# Nanobody swaps against a Chitinophagaceae peptidase domain protein

The target is a peptidase S24/S26A/S26B/S26C domain-containing protein from a Chitinophagaceae bacterium.

Target sequence: MLINLAFKMPAMNQISEIAHTVNRELATGNSSTRLLKMNGSSMVADGIKDGDILIVEENFKEVNGKIILARLEGMLLVRRMELQGRRMRLLSGGNYFAPLEVDPYADFKILGIVQFVMHPL

Starting nanobody, numbered sequentially along the chain: EVQLVESGGGLVQAGGSLRLSCAASGFTVSRAYTYWYRQAPGKEREWVAAIRSSGRTYYADSVKGRFTISRDNSKNTVYLQMNSLKPEDTAVYYCNVIYSEGGGPAIDYWGQGTQVTVSS

Folding the sequences together gives this model.
């Protein structure tokens, strides 16, 4: 599924040129890579700042320990996945942000893995 | 503009109760995740309680059974009822909200905090 323009690329004149170049180079012959703009500071400790461009791969296998794009109970989130036995949590960077428990039966879907981050100038 | 205003803090004796309020404007609390955090002097900020858009609630182990988070959608306000307060609950309490707008990834907002002091 495309995470295409539903995320609405902001400031197309400056981000769109970088995004198109990277997308072509990373997704040659492949439509599974998407770009989106990061909102907020929840992942700063992991090197992702507000306004960064995330390169998201929609074809993925292993998610544990990876930074993912996910929908949880209607909320679109960029978080680190933590799997420990049957317990699944979505982590923010840093130790003071609350983990998000993914309860059994929660409306939860992993949309992709964040593979690269671009800091626009 | 999103704004979060905490209130309800104060001085209370151990064993007492307080109810904190987080009044929100600029978004609808029923469509957001709302957290209460606290920060004691010299300590790191820590989460205390959460209520998700679904209405599901979550608590840190240190407050389970004593604190209750709730939401009043008609007043666009989230509450933290704190019972059986202990001196170690003394902290500035912050309201934090996470929500998605326009189909993009969720962003977080913070209130300015309200002081809770529990005396022995």
């Amino acid at each position: 599924m495309l995470i295409n323009l539903a995320f609405k690329m902001p400031a197309m004149n400056q981000i769109s040129e970088i995004a198109h170049t990277v997308n072509r180079e990373l997704a040659t012959g492949n439509s599974s890579t998407r770009l989106l703009k990061m909102n907020g500071s929840s992942m700063v400790a992991d090197g992702i700042k507000d306004g960064d461009i995330l390169i998201v791969e929609e074809n993925f296998k292993e998610v544990n320990g990876k930074i993912i794009l996910a929908r949880l109970e209607g909320m679109l989130l960029v978080r680190r996945m933590e799997l420990q036995g049957r317990r699944m949590r979505l982590l923010s960077g840093g130790n003071y942000f609350a983990p998000l428990e993914v309860d059994p039966y929660a409306d939860f879907k992993i949309l992709g893995i964040v593979q690269f981050v671009m800091h626009p100038l | 503009e999103v704004q979060l205003v905490e209130s309800g803090g104060g001085l209370v004796q151990a064993g007492g109760s307080l109810r904190l309020s987080c009044a929100a404007s600029g978004f609808t609390v029923s469509r957001a995740y709302t957290y209460w955090y606290r920060q004691a002097p010299g300590k790191e900020r820590e989460w205390v309680a959460a209520i998700r858009s679904s209405g599901r609630t979550y608590y840190a182990d240190s407050v389970k059974g004593r604190f209750t988070i709730s939401r009043d959608n008609s007043k666009n306000t989230v509450y933290l009822q704190m019972n059986s307060l202990k001196p170690e609950d003394t902290a500035v309490y912050y309201c934090n909200v996470i929500y998605s707008e326009g189909g993009g990834p969720a962003i977080d907002y913070w209130g300015q905090g309200t002081q809770v002091t529990v005396s022995s």

Every structure and outcome here is computed, and none comes from a binding experiment.

## Mutant 1

Q: The binder's framework-adjacent CDR1 residue Y35 rests against target A98 and L100. What does Y35V do?

A: It is predicted to destabilize the complex. Valine reaches A98 but not L100, the binder shifts, and contacts elsewhere fall away, including the hydrogen bond from binder Y58 to target D103. In this design, the larger ring may help hold the binder in position.

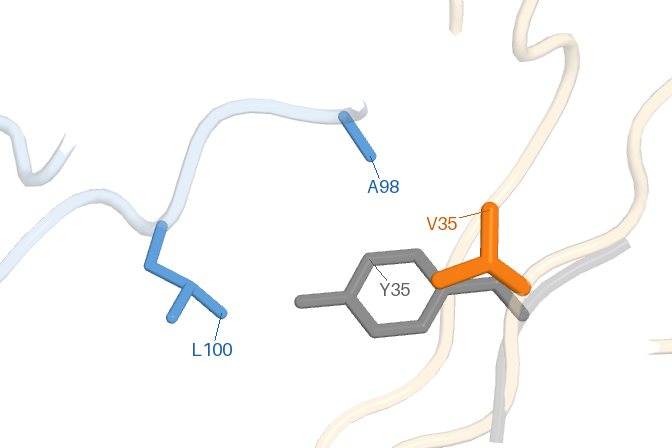
Y35V beside target A98 and L100, with the old side chain gray, the new one orange and target residues blue. These views use one predicted model apiece and draw its polar contacts as dashes; a bond that most other predictions lack is treated as absent in the text.

## Mutant 2

Q: In the binder's CDR2, Y58 lies against target D103 and hydrogen-bonds to it. How does Y58N fare?

A: It scores below the starting design. Asparagine only grazes target E101, and a new salt bridge from binder R52 to target D103 does not compensate. A small polar side chain may cover this edge less well than a ring.

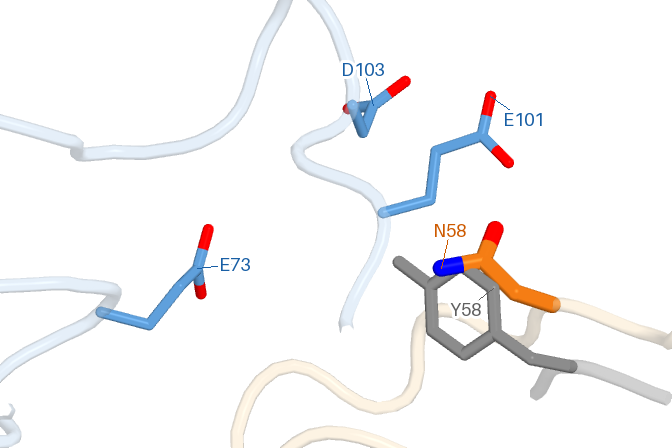
Y58N with target E73, E101 and D103.

## Mutant 3

Q: D108, in the binder's CDR3, only brushes target S42 and F97. What follows from D108Y?

A: The swap is computed to be strongly unfavorable. Tyrosine meets target F97 and hydrogen-bonds to R79, but the binder moves, and its Y33, R45 and S54 lose contacts with target L72, Y96 and E73, respectively. Making room for the ring probably costs more than the new contacts return.

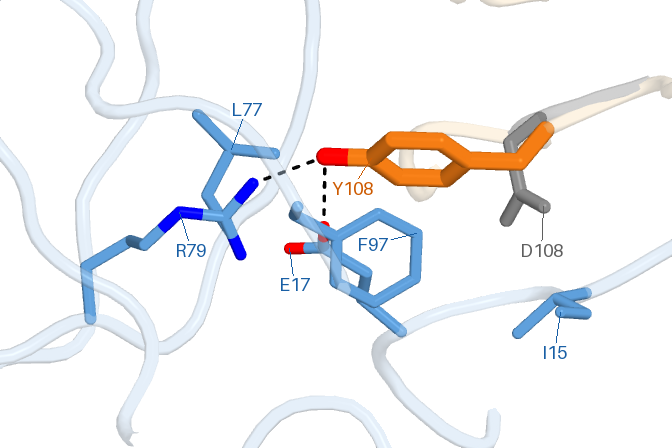
D108Y with target L77, R79 and F97, the old binder overlaid on the mutant's pose.

## Mutant 4

Q: The binder's CDR1 residue Y33 sits against target M75 and L100 and hydrogen-bonds to the L72 backbone. What is the effect of Y33D?

A: It is predicted to be very harmful, and no reliable binding arrangement emerges. Aspartate removes the ring and puts a negative charge beside hydrophobic side chains and the target's acidic E73, which is probably a poor match.

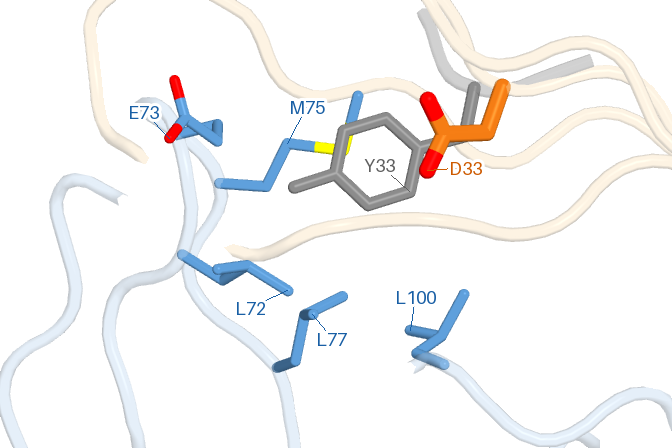
Y33D with target L72, E73, M75 and L100.

## Mutant 5

Q: R52, in the binder's CDR2, forms a salt bridge with target E73 and a hydrogen bond to the E101 backbone. How does R52Y compare?

A: The calculation disfavors it. Tyrosine keeps the backbone bond and leans on E101, but the salt bridge disappears, as does the bond from binder S54 to target E73. This acidic patch seems to prefer a positive partner.

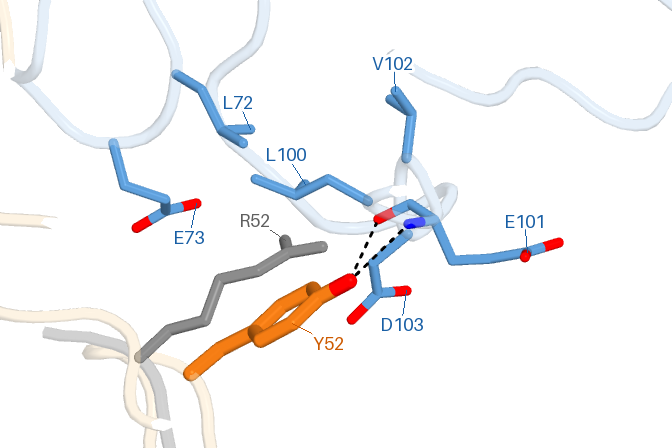
R52Y with target E73, E101 and D103.

## Mutant 6

Q: Binder Y33 contacts target L72, M75 and L100, while binder Y99 in CDR3 just grazes M75. What happens with Y33P and Y99T together?

A: The pair is predicted to destabilize the complex severely, and the binder cannot be placed with confidence. Proline gives up the ring's contacts and may distort CDR1, but the effects of the two swaps cannot be separated.

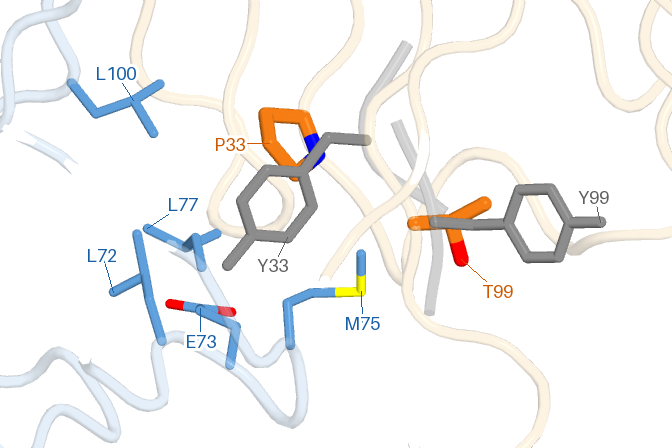
Y33P and Y99T with target L72, M75 and L100.

## Mutant 7

Q: The binder's CDR3 residue P105 nestles against target L36, L76 and V78, and its backbone hydrogen-bonds to N39. What does P105K do?

A: It scores far below the starting design, with no dependable pose. Lysine brings a long, charged side chain to a hydrophobic patch, and the loop probably also misses the rigidity of proline.

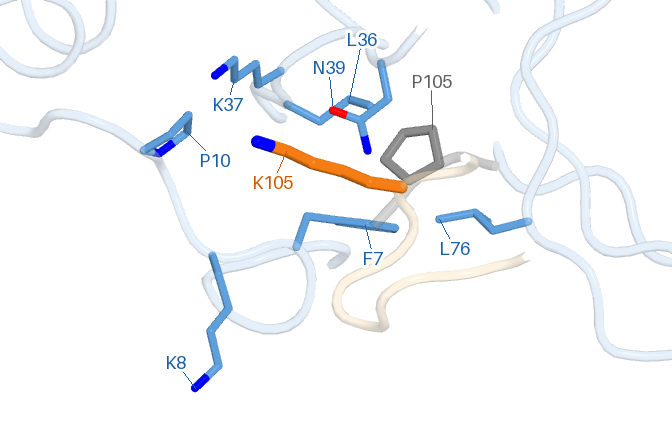
P105K overlaid on the earlier design's pose, with target L36, K37, N39 and L76.

## Mutant 8

Q: Binder Y58 touches and hydrogen-bonds to target D103. What is the result of Y58K?

A: This swap is computed to be unfavorable. Despite its complementary charge, lysine makes only glancing contact with target E101 and D103. Binder R52 picks up a salt bridge to D103, but binder Y33, Y35 and Y37 each lose contact elsewhere. Charge apparently cannot stand in for the ring here.

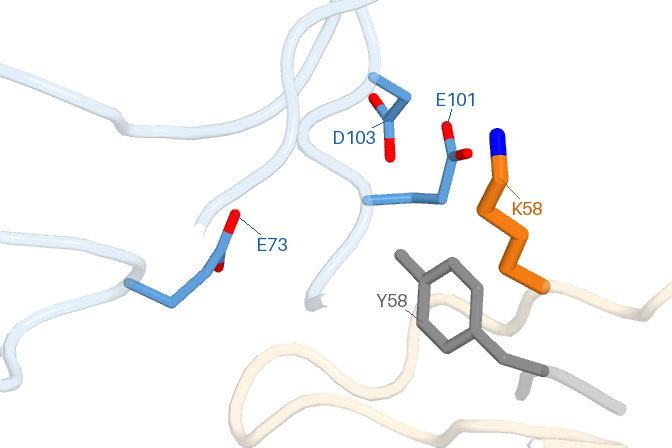
Y58K with target E73, E101 and D103.

## Mutant 9

Q: The hydroxyl of binder Y58 can account for its hydrogen bond to target D103. How does Y58F, which lacks that group, fare?

A: It is predicted to be harmless, scoring about level with the starting design, which remains the best design so far. Phenylalanine makes no lasting target contact, so the hydrogen bond looks dispensable. The contacts do not explain why it outperforms asparagine and lysine, though a ring may support neighboring binder residues.

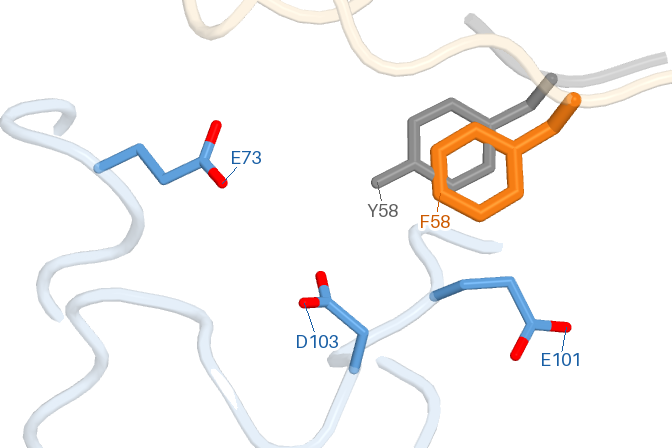
Y58F with target E73, E101 and D103.

## Mutant 10

Q: R31, in the binder's CDR1, lightly brushes target M75. What comes of R31T?

A: The calculation is essentially indifferent, and the swap is not kept. Threonine brushes M75 just as lightly, suggesting that this position contributes little to the interface.

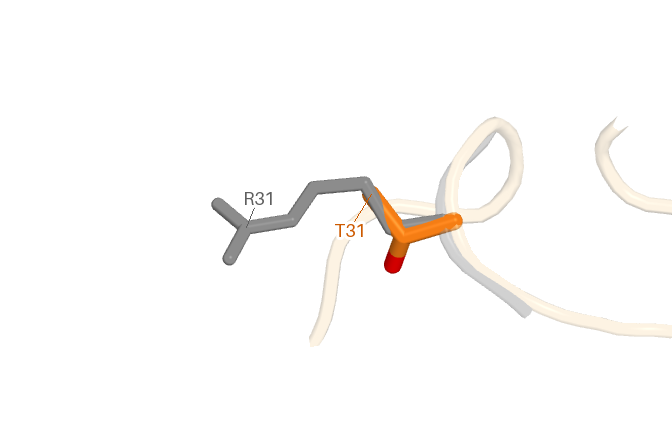
R31T, with no target residue close enough to be drawn.

## Mutant 11

Q: Binder Y33 contacts target L72, M75 and L100, and binder Y35 contacts target A98 and L100. What do Y33L and Y35D do together?

A: The combination is predicted to be harmful. Leucine lies against L72 and M75, aspartate finds no stable partner, and neither holds L100. Uncovering that hydrophobic residue may be the cost, although neither swap can be blamed individually.

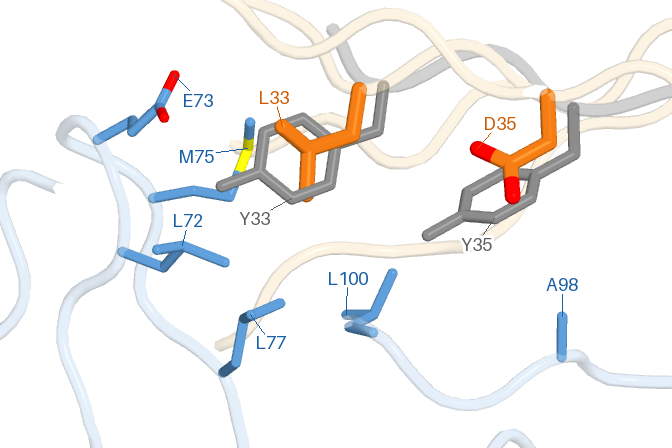
Y33L and Y35D with target L72, M75, A98 and L100.

## Mutant 12

Q: Binder R52 pairs with target E73 and hydrogen-bonds to the E101 backbone. How does R52F score?

A: It scores far below the starting design, and no trustworthy pose is found. Phenylalanine offers neither a charge nor a side-chain hydrogen bond. Tyrosine retained the bond to E101, which may explain its smaller penalty.

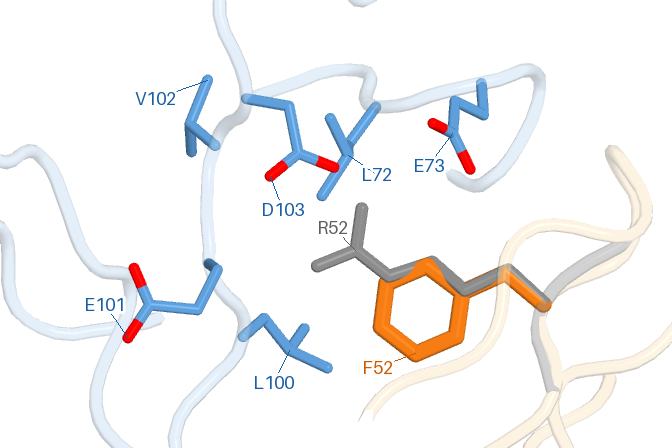
R52F overlaid on the earlier design's pose, with target E73, E101 and D103.

## Mutant 13

Q: Binder Y33 lies on target M75 and L100 and hydrogen-bonds to the L72 backbone. What is the effect of Y33F?

A: It is predicted to stabilize the complex, and this mutant becomes the best design so far. The hydrogen bond goes, but phenylalanine fits against target L72, E73, M75 and L100, while binder R52 and S54 gain contact with E73. Without a hydroxyl to accommodate, the ring may settle more snugly into this largely hydrophobic site.

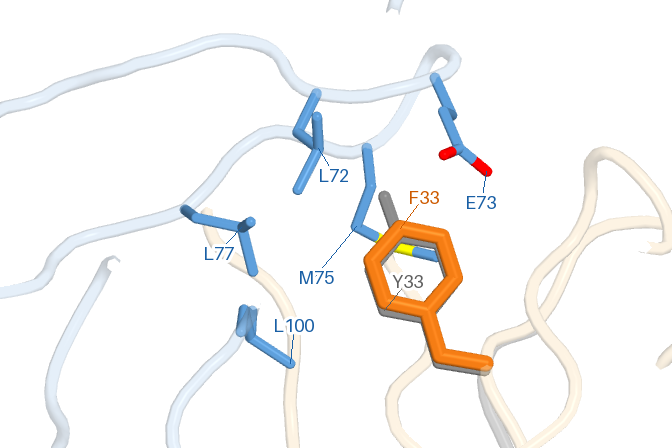
Y33F with target L72, E73, M75 and L100.

## Mutant 14

Q: With F33 in place, binder R52 lies along target E73, forms a salt bridge with it and bonds to the E101 backbone. What does R52L do?

A: The calculation strongly disfavors it. Leucine still touches E73 but makes neither polar interaction. Contacts around binder Y37 and W47 rearrange, and binder F33 loses target L100. Hydrophobic contact alone seems inadequate at this position.

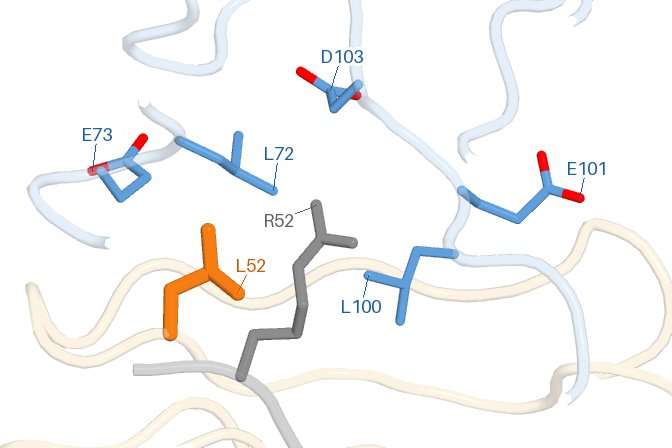
R52L with target E73, L100 and E101.

## Mutant 15

Q: S100, in the binder's CDR3, hydrogen-bonds to the backbone of target L76. How does S100E fare?

A: It is computed to be favorable and joins Y33F in the best design so far. Glutamate preserves the hydrogen bond, rests against L76 and forms a salt bridge with target R71. Its length and charge probably let it add an interaction without giving one up.

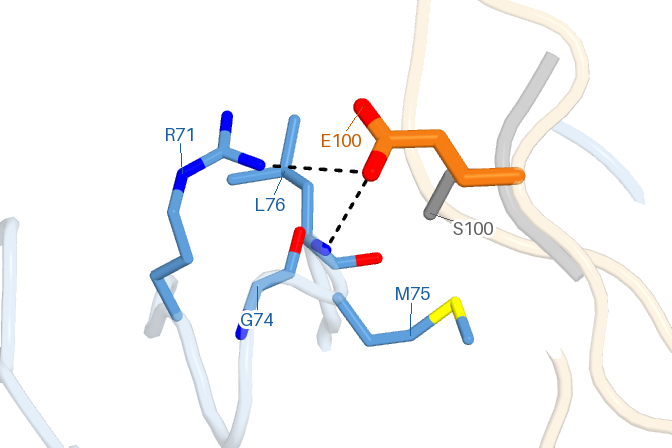
S100E with target R71, M75 and L76.

## Mutant 16

Q: Binder R52 still engages target E73 and the E101 backbone. What does R52L do in the design carrying both F33 and E100?

A: It scores below the best design so far, though the drop is smaller than before. Leucine again only rests against E73. Binder R56 now forms a salt bridge with that residue, which may soften the loss, but binder Y37 loses its contacts with target F97 and A98.

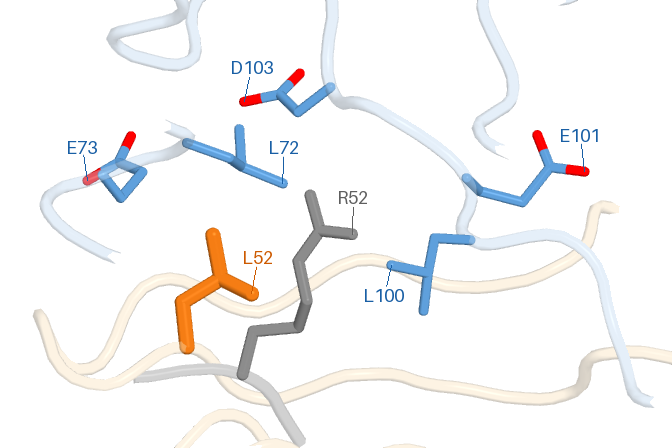
R52L with target L72, E73 and E101.

## Mutant 17

Q: Binder P105 now touches target L36, M38, N39, L77 and V78, with a backbone hydrogen bond to N39. What follows from P105F?

A: The swap is predicted to be harmful. Phenylalanine reaches farther, to target L54, L69 and L76, but the N39 hydrogen bond is lost. Binder I98 and E100 also lose their packing against target M75 and L76. Proline's compact, rigid shape probably matters more than extra hydrophobic contact.

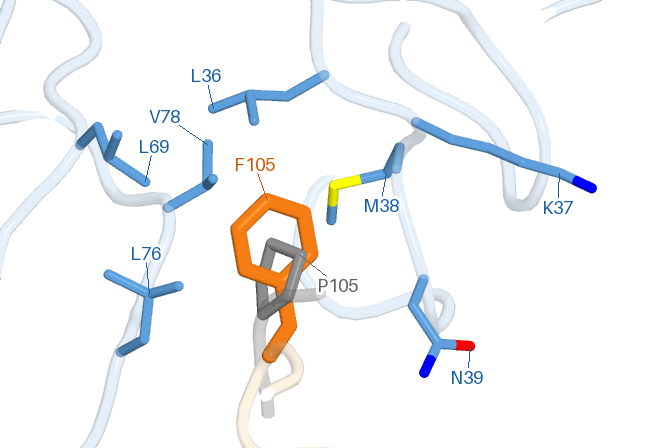
P105F with target L36, M38, N39, L69 and V78.

## Mutant 18

Q: Binder Y35 rests on target A98 and L100, and binder S53 in CDR2 hydrogen-bonds to both the backbone and side chain of target E73. What do Y35V and S53T do together?

A: The calculation favors the pair, and both are kept. Valine merely grazes A98, threonine retains only the backbone bond to E73, and binder R45 gains a hydrogen bond to the target's Y96 backbone. These contacts do not readily explain the gain. Y35V alone was unfavorable in the starting design, so its effect may depend on its neighbors, or S53T may outweigh it.

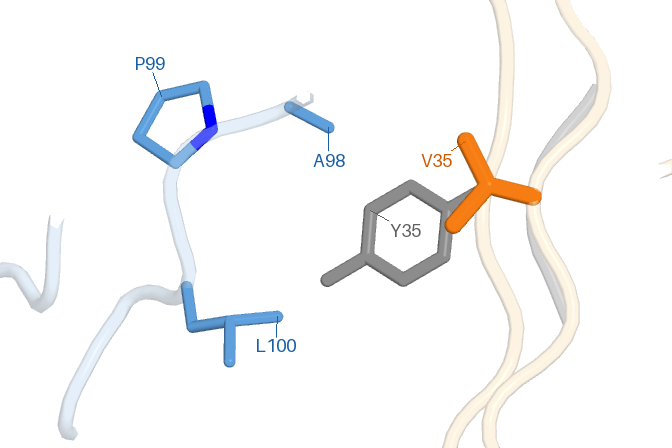
Y35V with target A98, P99 and L100.

## What the predictions favor

The best design overall carries Y33F, Y35V, S53T and S100E. It scores far above the starting nanobody, and its interface is modelled with confidence.

Final sequence: EVQLVESGGGLVQAGGSLRLSCAASGFTVSRAFTVWYRQAPGKEREWVAAIRTSGRTYYADSVKGRFTISRDNSKNTVYLQMNSLKPEDTAVYYCNVIYEEGGGPAIDYWGQGTQVTVSS

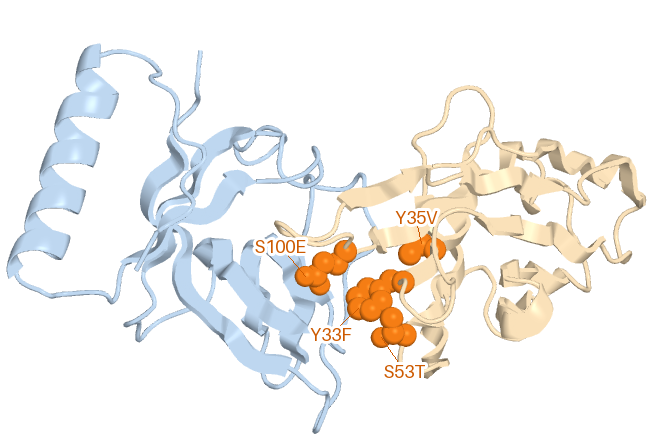
The whole final complex, with the target pale blue, the binder pale orange and side chains that differ from the start as orange spheres.

The predictions favor an aromatic ring at binder position 33, preferably phenylalanine, against target L72, M75 and L100. For the target's acidic E73 and D103 they favor arginine at binder position 52, supported by hydrogen bonds from T53 and S54 and a salt bridge from R56. Either tyrosine or phenylalanine suits binder position 58.

In CDR3, they favor glutamate at position 100 opposite target R71, and proline at 105 against target L36, N39 and V78. Binder A106 pairs its backbone with target L76, while framework residues Y37, R45, W47 and W110 hold the target loop from Y96 to P99, although none of these was varied. Binder position 31 appears tolerant, and valine at 35 is supported only in the final combination.

The predictions argue against aspartate at binder position 33, uncharged replacements for R52, asparagine or lysine at 58, lysine or phenylalanine at 105, and tyrosine at 108. Added contacts are favored chiefly when the existing pose and its polar anchors survive.